Refining a nanobody against an S4 domain protein

The target is an RNA-binding S4 domain-containing protein from Alphaproteobacteria, and the binder is a nanobody of 122 residues. Nothing here has been assayed: the structures and all effects on binding are model predictions.

Target sequence: MRLDKWLWHARFFKTRSLATRYIEKSRCRIDGRVVDKAHATVAPGMVLTFALGPKVRVVRVVALGERRGPAPEARSLYEEIEPR

Starting nanobody: QVQLVESGGGLVQAGGSLRLSCAASGSLSSNYFVGWYRQAPGKQRELVAVIFSDGNTLYADSVEGRSTISSDNAKNTVYLQLSSLKPEDTAVYYCNALDFPGGSGRNVELYWGQGTQVTVSS

Numbering runs sequentially along each chain, with no antibody scheme. The nanobody lies across the target's strands and neighbouring loops. In CDR2, Phe52 rests on target Arg29 and Thr49, and Asp54 forms a salt bridge with that arginine. CDR1 and CDR3 converge on target Asp31, while Leu98 and Leu110 of CDR3 join framework Arg45 and Trp112 against the target's tail, Ile81 to Pro83. Each step is compared with the reference, the best design up to that point.

The first step makes two substitutions in CDR3, Phe100→Asn and Gly105→Ala. The phenylalanine lies against target Asp31, Gly32 and Val47, and the glycine backbone hydrogen-bonds to target Asp31 and Arg60. Predicted affinity goes down sharply, and the model cannot place the variant with confidence. Losing the ring or crowding the glycine site could each be responsible.

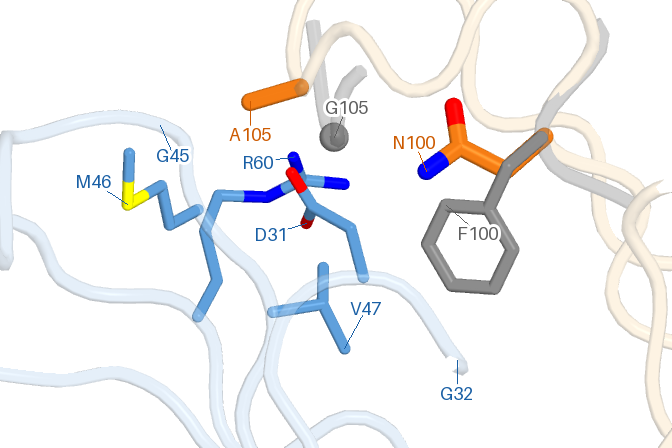
Phe100→Asn and Gly105→Ala on the reference pose near target Asp31, Val47 and Arg60, with old side chains gray, new ones orange and target residues blue. The close-ups each come from a single predicted structure, whose polar contacts are dashed; some don't hold up in repeat predictions, and the text doesn't count them.

Next, Phe52→Leu replaces the CDR2 ring that covers target Arg29 and Thr49. Against the reference, the variant is predicted to bind far more weakly, with no reliable pose. As this is a lone substitution, hydrophobicity is evidently not enough here. A flat aromatic face probably suits the arginine better than a branched chain does.

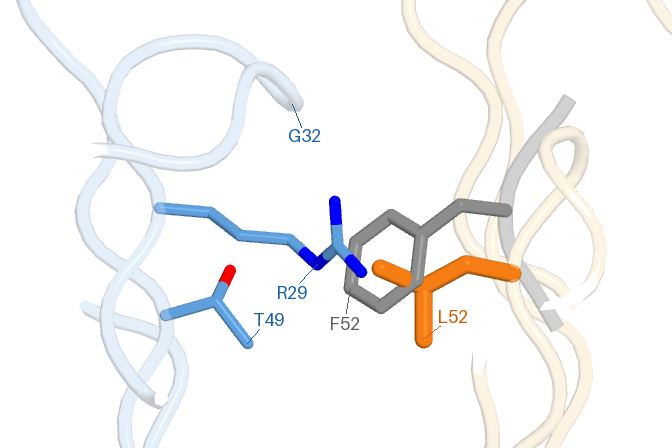
Phe52→Leu beside target Arg29, Gly32 and Thr49.

In CDR1, Asn31→Tyr comes with Phe33→Leu. The asparagine hydrogen-bonds to the backbone of target Asp31, and the phenylalanine touches target Val58. The computed binding is judged worse. Neither new residue keeps a stable contact, and although binder Tyr32 reaches target Gly32, Phe100 and Gly105 both let go of target Asp31. The disturbance seems to spread from CDR1 into CDR3.

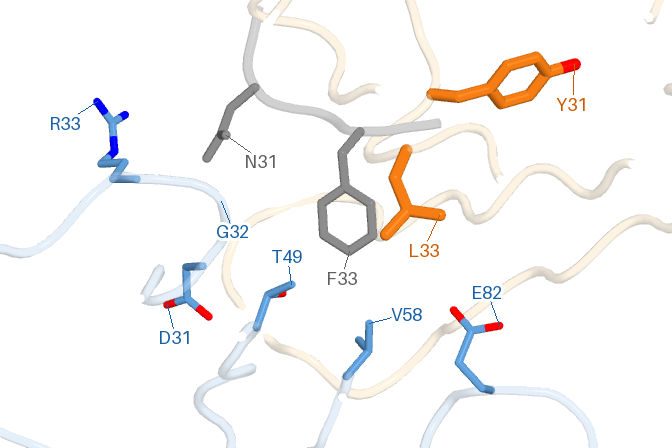
Asn31→Tyr and Phe33→Leu near target Asp31, Gly32 and Val58.

Phe52→Pro again replaces the ring over target Arg29 and Thr49. Its predicted effect is to reduce binding. Proline still touches Arg29, but the nanobody shifts: its Phe33 leaves target Val58 for Arg29 and Thr49, and its Asn31 loses the hydrogen bond. Phe33 may be partly standing in for the missing ring, which could explain why proline costs less than leucine.

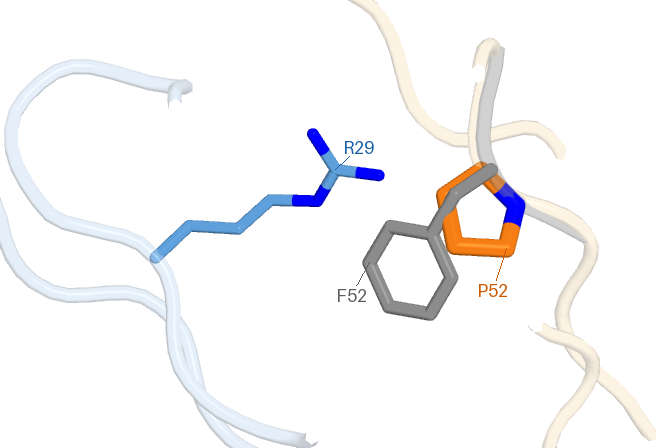
Phe52→Pro beside target Arg29, with the old binder laid onto the new pose.

The following step pairs Leu58→Phe in CDR2 with Leu110→Ile in CDR3. Leu58 only grazes target Arg27, Thr49 and Val56, while Leu110 sits on target Ile81. Together they strengthen the modelled interaction, and the variant becomes the reference. Phe58 settles against the residues the leucine only brushed, and Ile110 keeps Ile81. Binder Asp61 also gains a main-chain hydrogen bond with target Pro54, and Arg106 reaches target Pro44 and Gly45. Better filling by the ring is a plausible reason, though the substitutions are not separated.

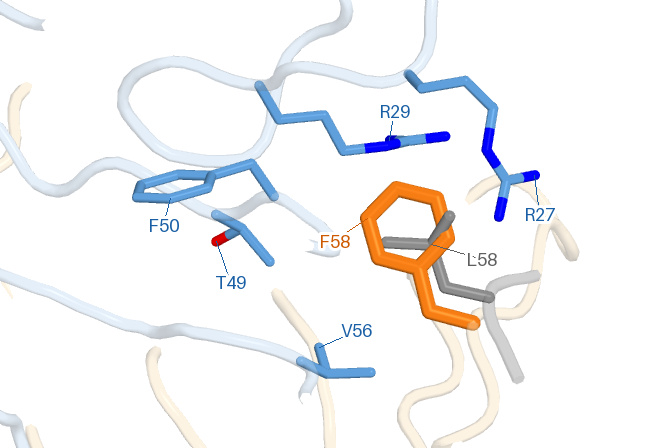
Leu58→Phe beside target Arg27, Thr49 and Val56.

Phe58→Gly and Gly105→Tyr then remove the ring from target Arg27, Thr49 and Val56 and add one where the CDR3 backbone bonds to target Asp31 and Arg60. The model returns severely impaired binding and no dependable pose. One substitution presumably leaves a hole, while the other puts bulk where the main chain needs to approach closely.

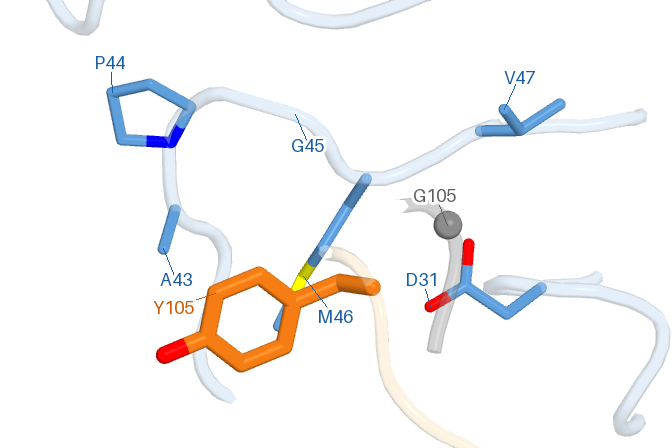
Gly105→Tyr near target Asp31, Gly45, Met46 and Val47.

Asp54→Glu lengthens the CDR2 acid paired with target Arg29, and Gly105→Pro alters the same hydrogen-bonding stretch of CDR3. Predicted affinity falls steeply, and no trustworthy placement emerges. Proline has no amide hydrogen to donate and restricts the loop, which makes it a suspect, but the longer acid may also fit poorly.

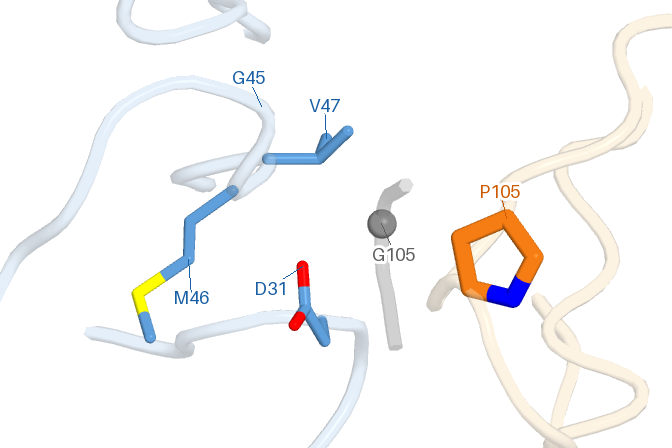
Gly105→Pro on the reference pose, near target Asp31, Met46 and Val47.

Asn31→Tyr returns, now with Thr57→Glu in CDR2. The asparagine bonds to the backbone of target Asp31, and the threonine has no lasting contact. This variant is expected to bind more weakly than the reference. Neither new side chain engages, and the pose moves, taking binder Arg45 off target Pro83 and Phe58 off target Thr49, with new contacts forming elsewhere. Both variants carrying Tyr31 fare worse, suggesting that it suits this site poorly.

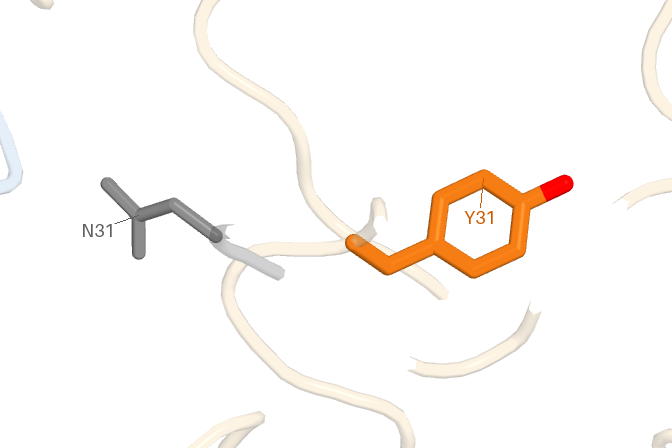
Asn31→Tyr with the old binder laid onto the new pose, where no target residue is close enough to be drawn.

Asn31→Glu and Phe58→Glu put acids in place of the hydrogen bond to target Asp31 and the ring on target Arg27, Thr49 and Val56. Modelled binding is judged about equivalent, so the reference stays. Glu31 lies against target Arg33, and Glu58 forms a salt bridge with Arg27 while still touching Val56. Binder Arg106 loses its contacts. The new charge pair may roughly repay what is given up.

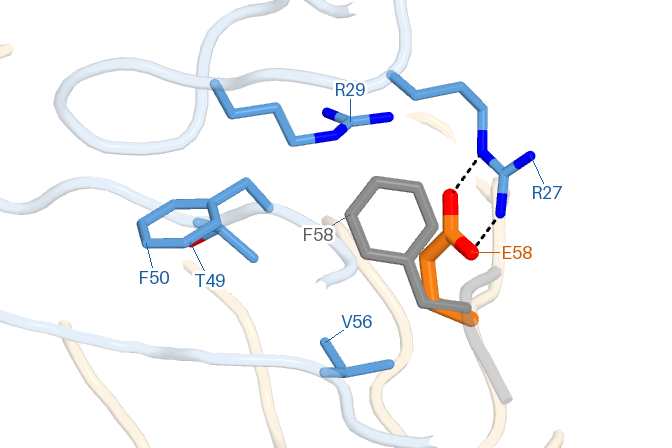
Phe58→Glu beside target Arg27, Thr49 and Val56.

Asn56→Asp changes a CDR2 residue that only just reaches target Arg29. It is predicted to improve binding and is carried forward. The aspartate forms salt bridges with both Arg27 and Arg29 of the target. Since the side chain keeps nearly the same shape and nothing else is substituted, the gain most likely comes from placing a negative charge by these arginines.

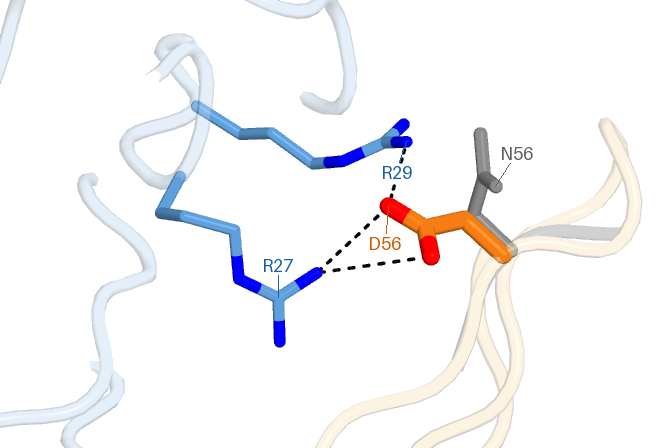
Asn56→Asp beside target Arg27 and Arg29.

Staying in CDR2, Asp54→Val replaces an acid bridged to target Arg29, and Phe58→Trp enlarges the ring now resting on target Arg27, Thr49, Phe50 and Val56. The pair greatly weakens the predicted interaction, leaving the pose uncertain. Valine cannot make the salt bridge, and tryptophan may be too large; either could account for the loss.

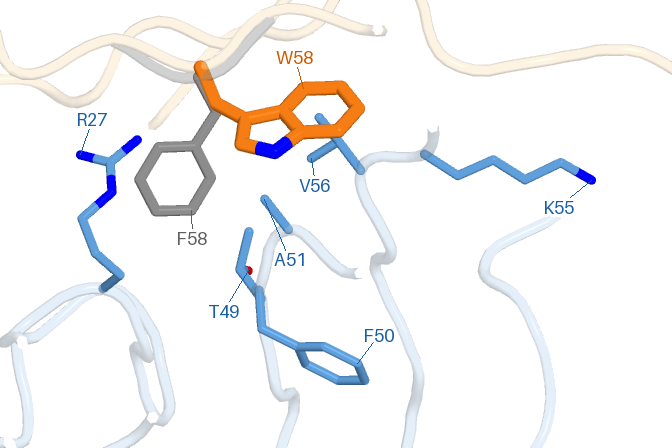
Phe58→Trp on the reference pose, near target Arg27, Thr49, Phe50 and Val56.

Phe33→Leu is now combined with Glu109→Tyr in CDR3. Phe33 touches target Val58, and Glu109 makes no persistent contact. The model gives improved binding, and both substitutions enter the reference. Leu33 merely skims target Thr49 and Tyr109 stays unengaged, so their own contacts do not explain the gain. Nearby, binder Leu47 picks up target Val58, Phe52 adds Gly32 and Trp112 adds Ile81, while Phe58 loses Thr49 and Gly105 its bond to Arg60. The interface may simply settle better. Leu33 is thus acceptable here, which points further to Tyr31 in their earlier pairing.

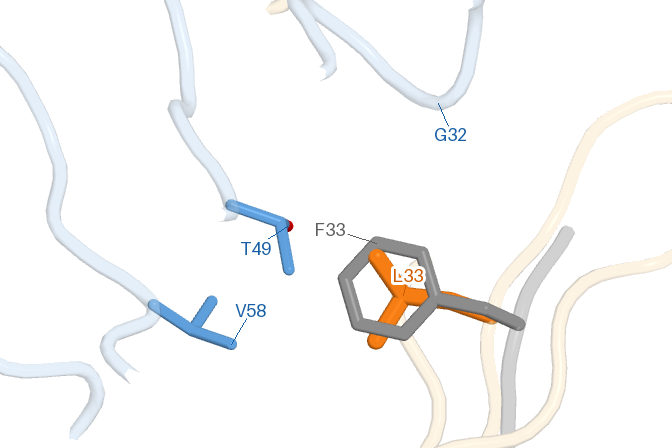
Phe33→Leu near target Gly32, Thr49 and Val58.

In CDR3, Phe100→Thr is made with Ser104→Glu. The ring lies on target Asp31 and Val47, and the serine lightly touches Asp31. Predicted affinity drops a long way. Thr100 hardly reaches the surface, Glu104 finds no partner, and the nanobody shifts, losing the Asn31 hydrogen bond and framework contacts with target Val56 and Pro83. Threonine is probably too small, and an acid near target Asp31 may be repelled.

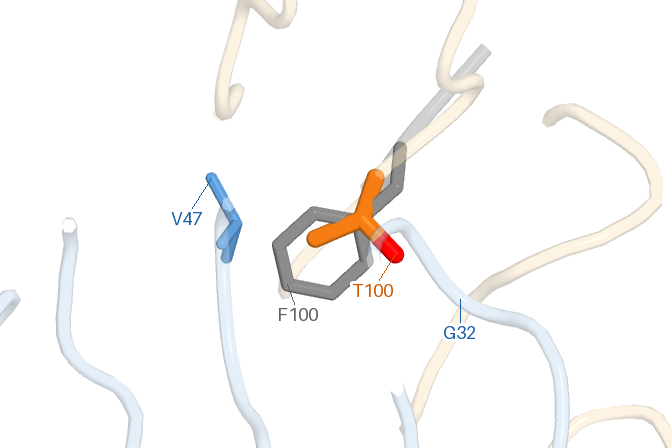
Phe100→Thr near target Gly32 and Val47, with the old binder laid onto the new pose.

Tyr59→Leu in CDR2 and Asn107→Gly in CDR3 involve peripheral residues: the tyrosine brushes target Val56, and the asparagine has no regular contact. The variant is predicted to bind more tightly and takes over as the reference. Leu59 brushes the same valine and Gly107 stays free, so the contacts offer no explanation. An effect on loop conformation is possible.

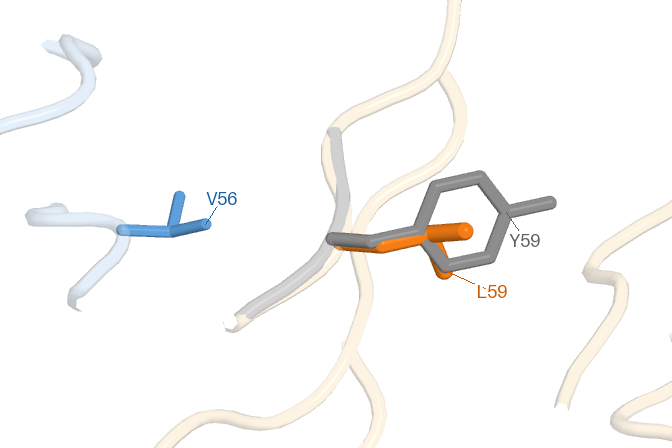
Tyr59→Leu beside target Val56.

Asn31→Glu is tried again, with Phe100→Tyr. The asparagine bonds to the backbone of target Asp31, and the phenylalanine covers target Asp31, Gly32 and Val47. Computed binding is judged far worse. Glu31 gains a salt bridge with target Arg33, but Tyr100 retains only Asp31. Since Glu31 appeared earlier in a neutral pair, the likelier cause is the added hydroxyl, which may keep the ring from seating on Gly32 and Val47.

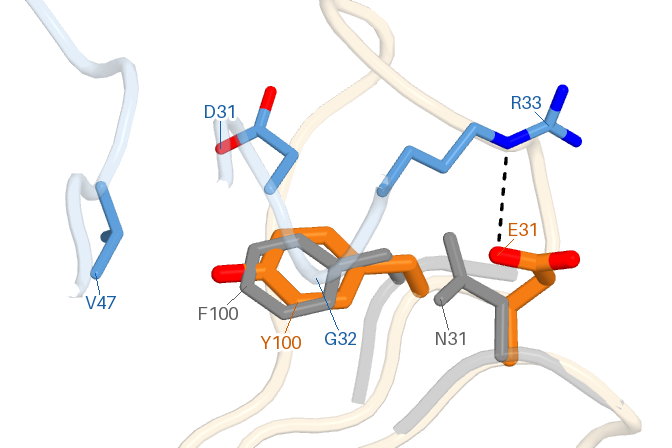
Phe100→Tyr and Asn31→Glu among target Asp31, Gly32, Arg33 and Val47.

Phe58→Tyr is paired with Ser104→Gln. At this stage Phe58 contacts target Arg27, Phe50, Ala51 and Val56, and Ser104 skims target Ile30, Asp31 and Met46. The pair does essentially nothing to predicted binding and is not kept. Tyr58 hydrogen-bonds to the backbone of Arg27 and lies against Arg27, Arg29, Thr49 and Val56, while Gln104 rests on Ile30 and Asp31. This site seems able to accommodate a hydroxyl, but the new contacts bring no net gain.

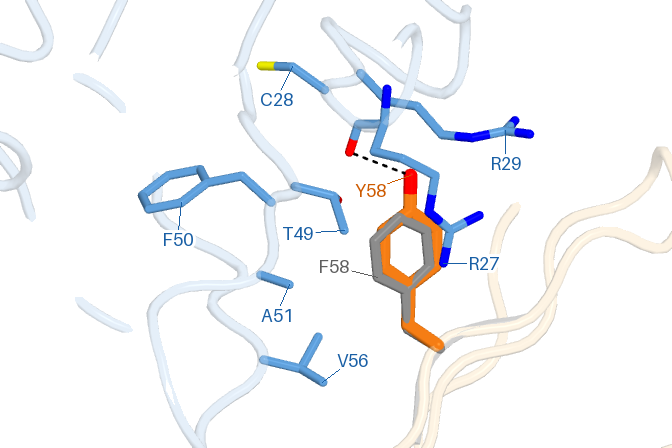
Phe58→Tyr among target Arg27, Arg29, Thr49 and Val56.

Thr57→Gln in CDR2 comes with Leu98→Trp in CDR3. The threonine backbone by now hydrogen-bonds to target Arg27, and the leucine sits on target Ile81. The modelled interaction weakens greatly. Trp98 reaches target Val47 and Val58 as well as Ile81, but Gln57 loses its bond, and binder Arg45 and Trp112 lose their salt bridge and hydrogen bond to target Glu82. The bulky indole may wedge the framework away from the tail, although the glutamine could share the blame.

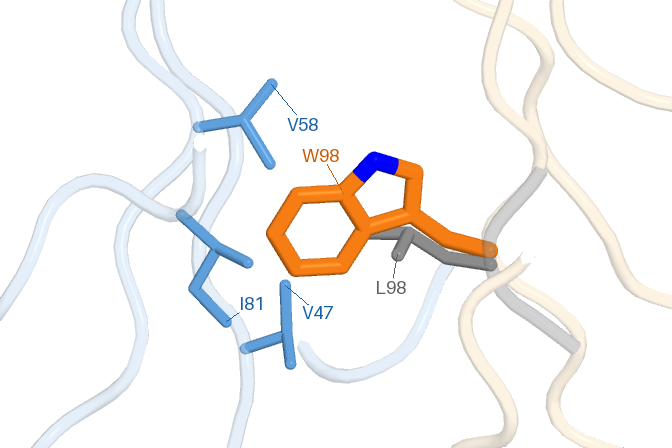
Leu98→Trp among target Val47, Val58 and Ile81.

Asp56→Gln and Leu59→Glu alter the CDR2 acid bridging target Arg27 and Arg29 and the leucine grazing target Val56. The prediction is impaired binding, and the reference stands. Gln56 still touches and hydrogen-bonds to Arg29, but the salt bridges are gone, as is the bond from binder Thr57 to Arg27. Glu59 makes only glancing contact. This agrees with the asparagine comparison: a neutral amide at position 56 seems a poor replacement for the charge.

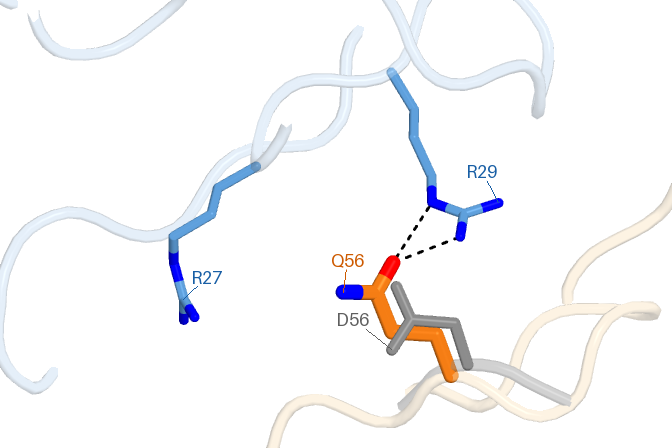
Asp56→Gln beside target Arg27 and Arg29.

The best design overall carries Phe33→Leu, Asn56→Asp, Leu58→Phe, Tyr59→Leu, Asn107→Gly, Glu109→Tyr and Leu110→Ile. It is predicted to bind far better than the start, and its interface is modelled with confidence.

Final nanobody: QVQLVESGGGLVQAGGSLRLSCAASGSLSSNYLVGWYRQAPGKQRELVAVIFSDGDTFLADSVEGRSTISSDNAKNTVYLQLSSLKPEDTAVYYCNALDFPGGSGRGVYIYWGQGTQVTVSS

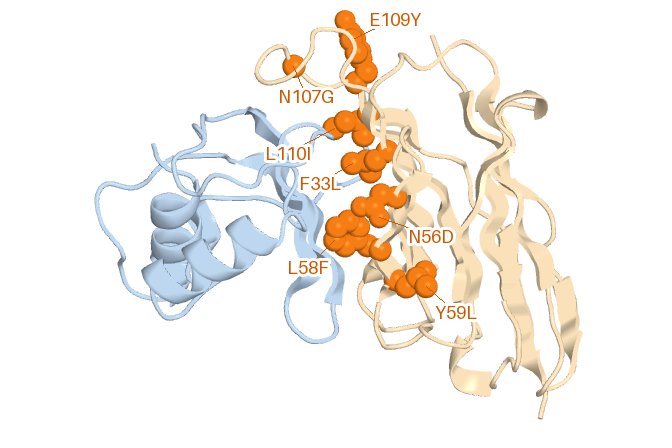
The final complex, with the target pale blue, the binder pale orange and side chains that differ from the start as orange spheres.

The predictions favor a binder that meets target Arg27 and Arg29 with aromatic rings and short acids. The clearest evidence, from lone substitutions, is for phenylalanine at binder position 52 and aspartate at 56. Asp54 is worth keeping beside them. Phenylalanine suits position 58, where tyrosine and glutamate also appear tolerable, whereas variants with glycine or tryptophan fare badly.

Around target Asp31, Gly32 and Val47, the predictions favor phenylalanine at binder position 100, glycine at 105 and asparagine over tyrosine at 31, though these were only ever changed in pairs. Against target Ile81 to Pro83, they favor medium-sized aliphatic residues at 98 and 110, with framework Arg45 and Trp112 able to reach Glu82. The things to avoid are stripping the rings from 52 or 100, neutralizing the CDR2 acids, adding a side chain at 105 or a hydroxyl at 100, and adding bulk at 98 that gains new contacts at the expense of established ones.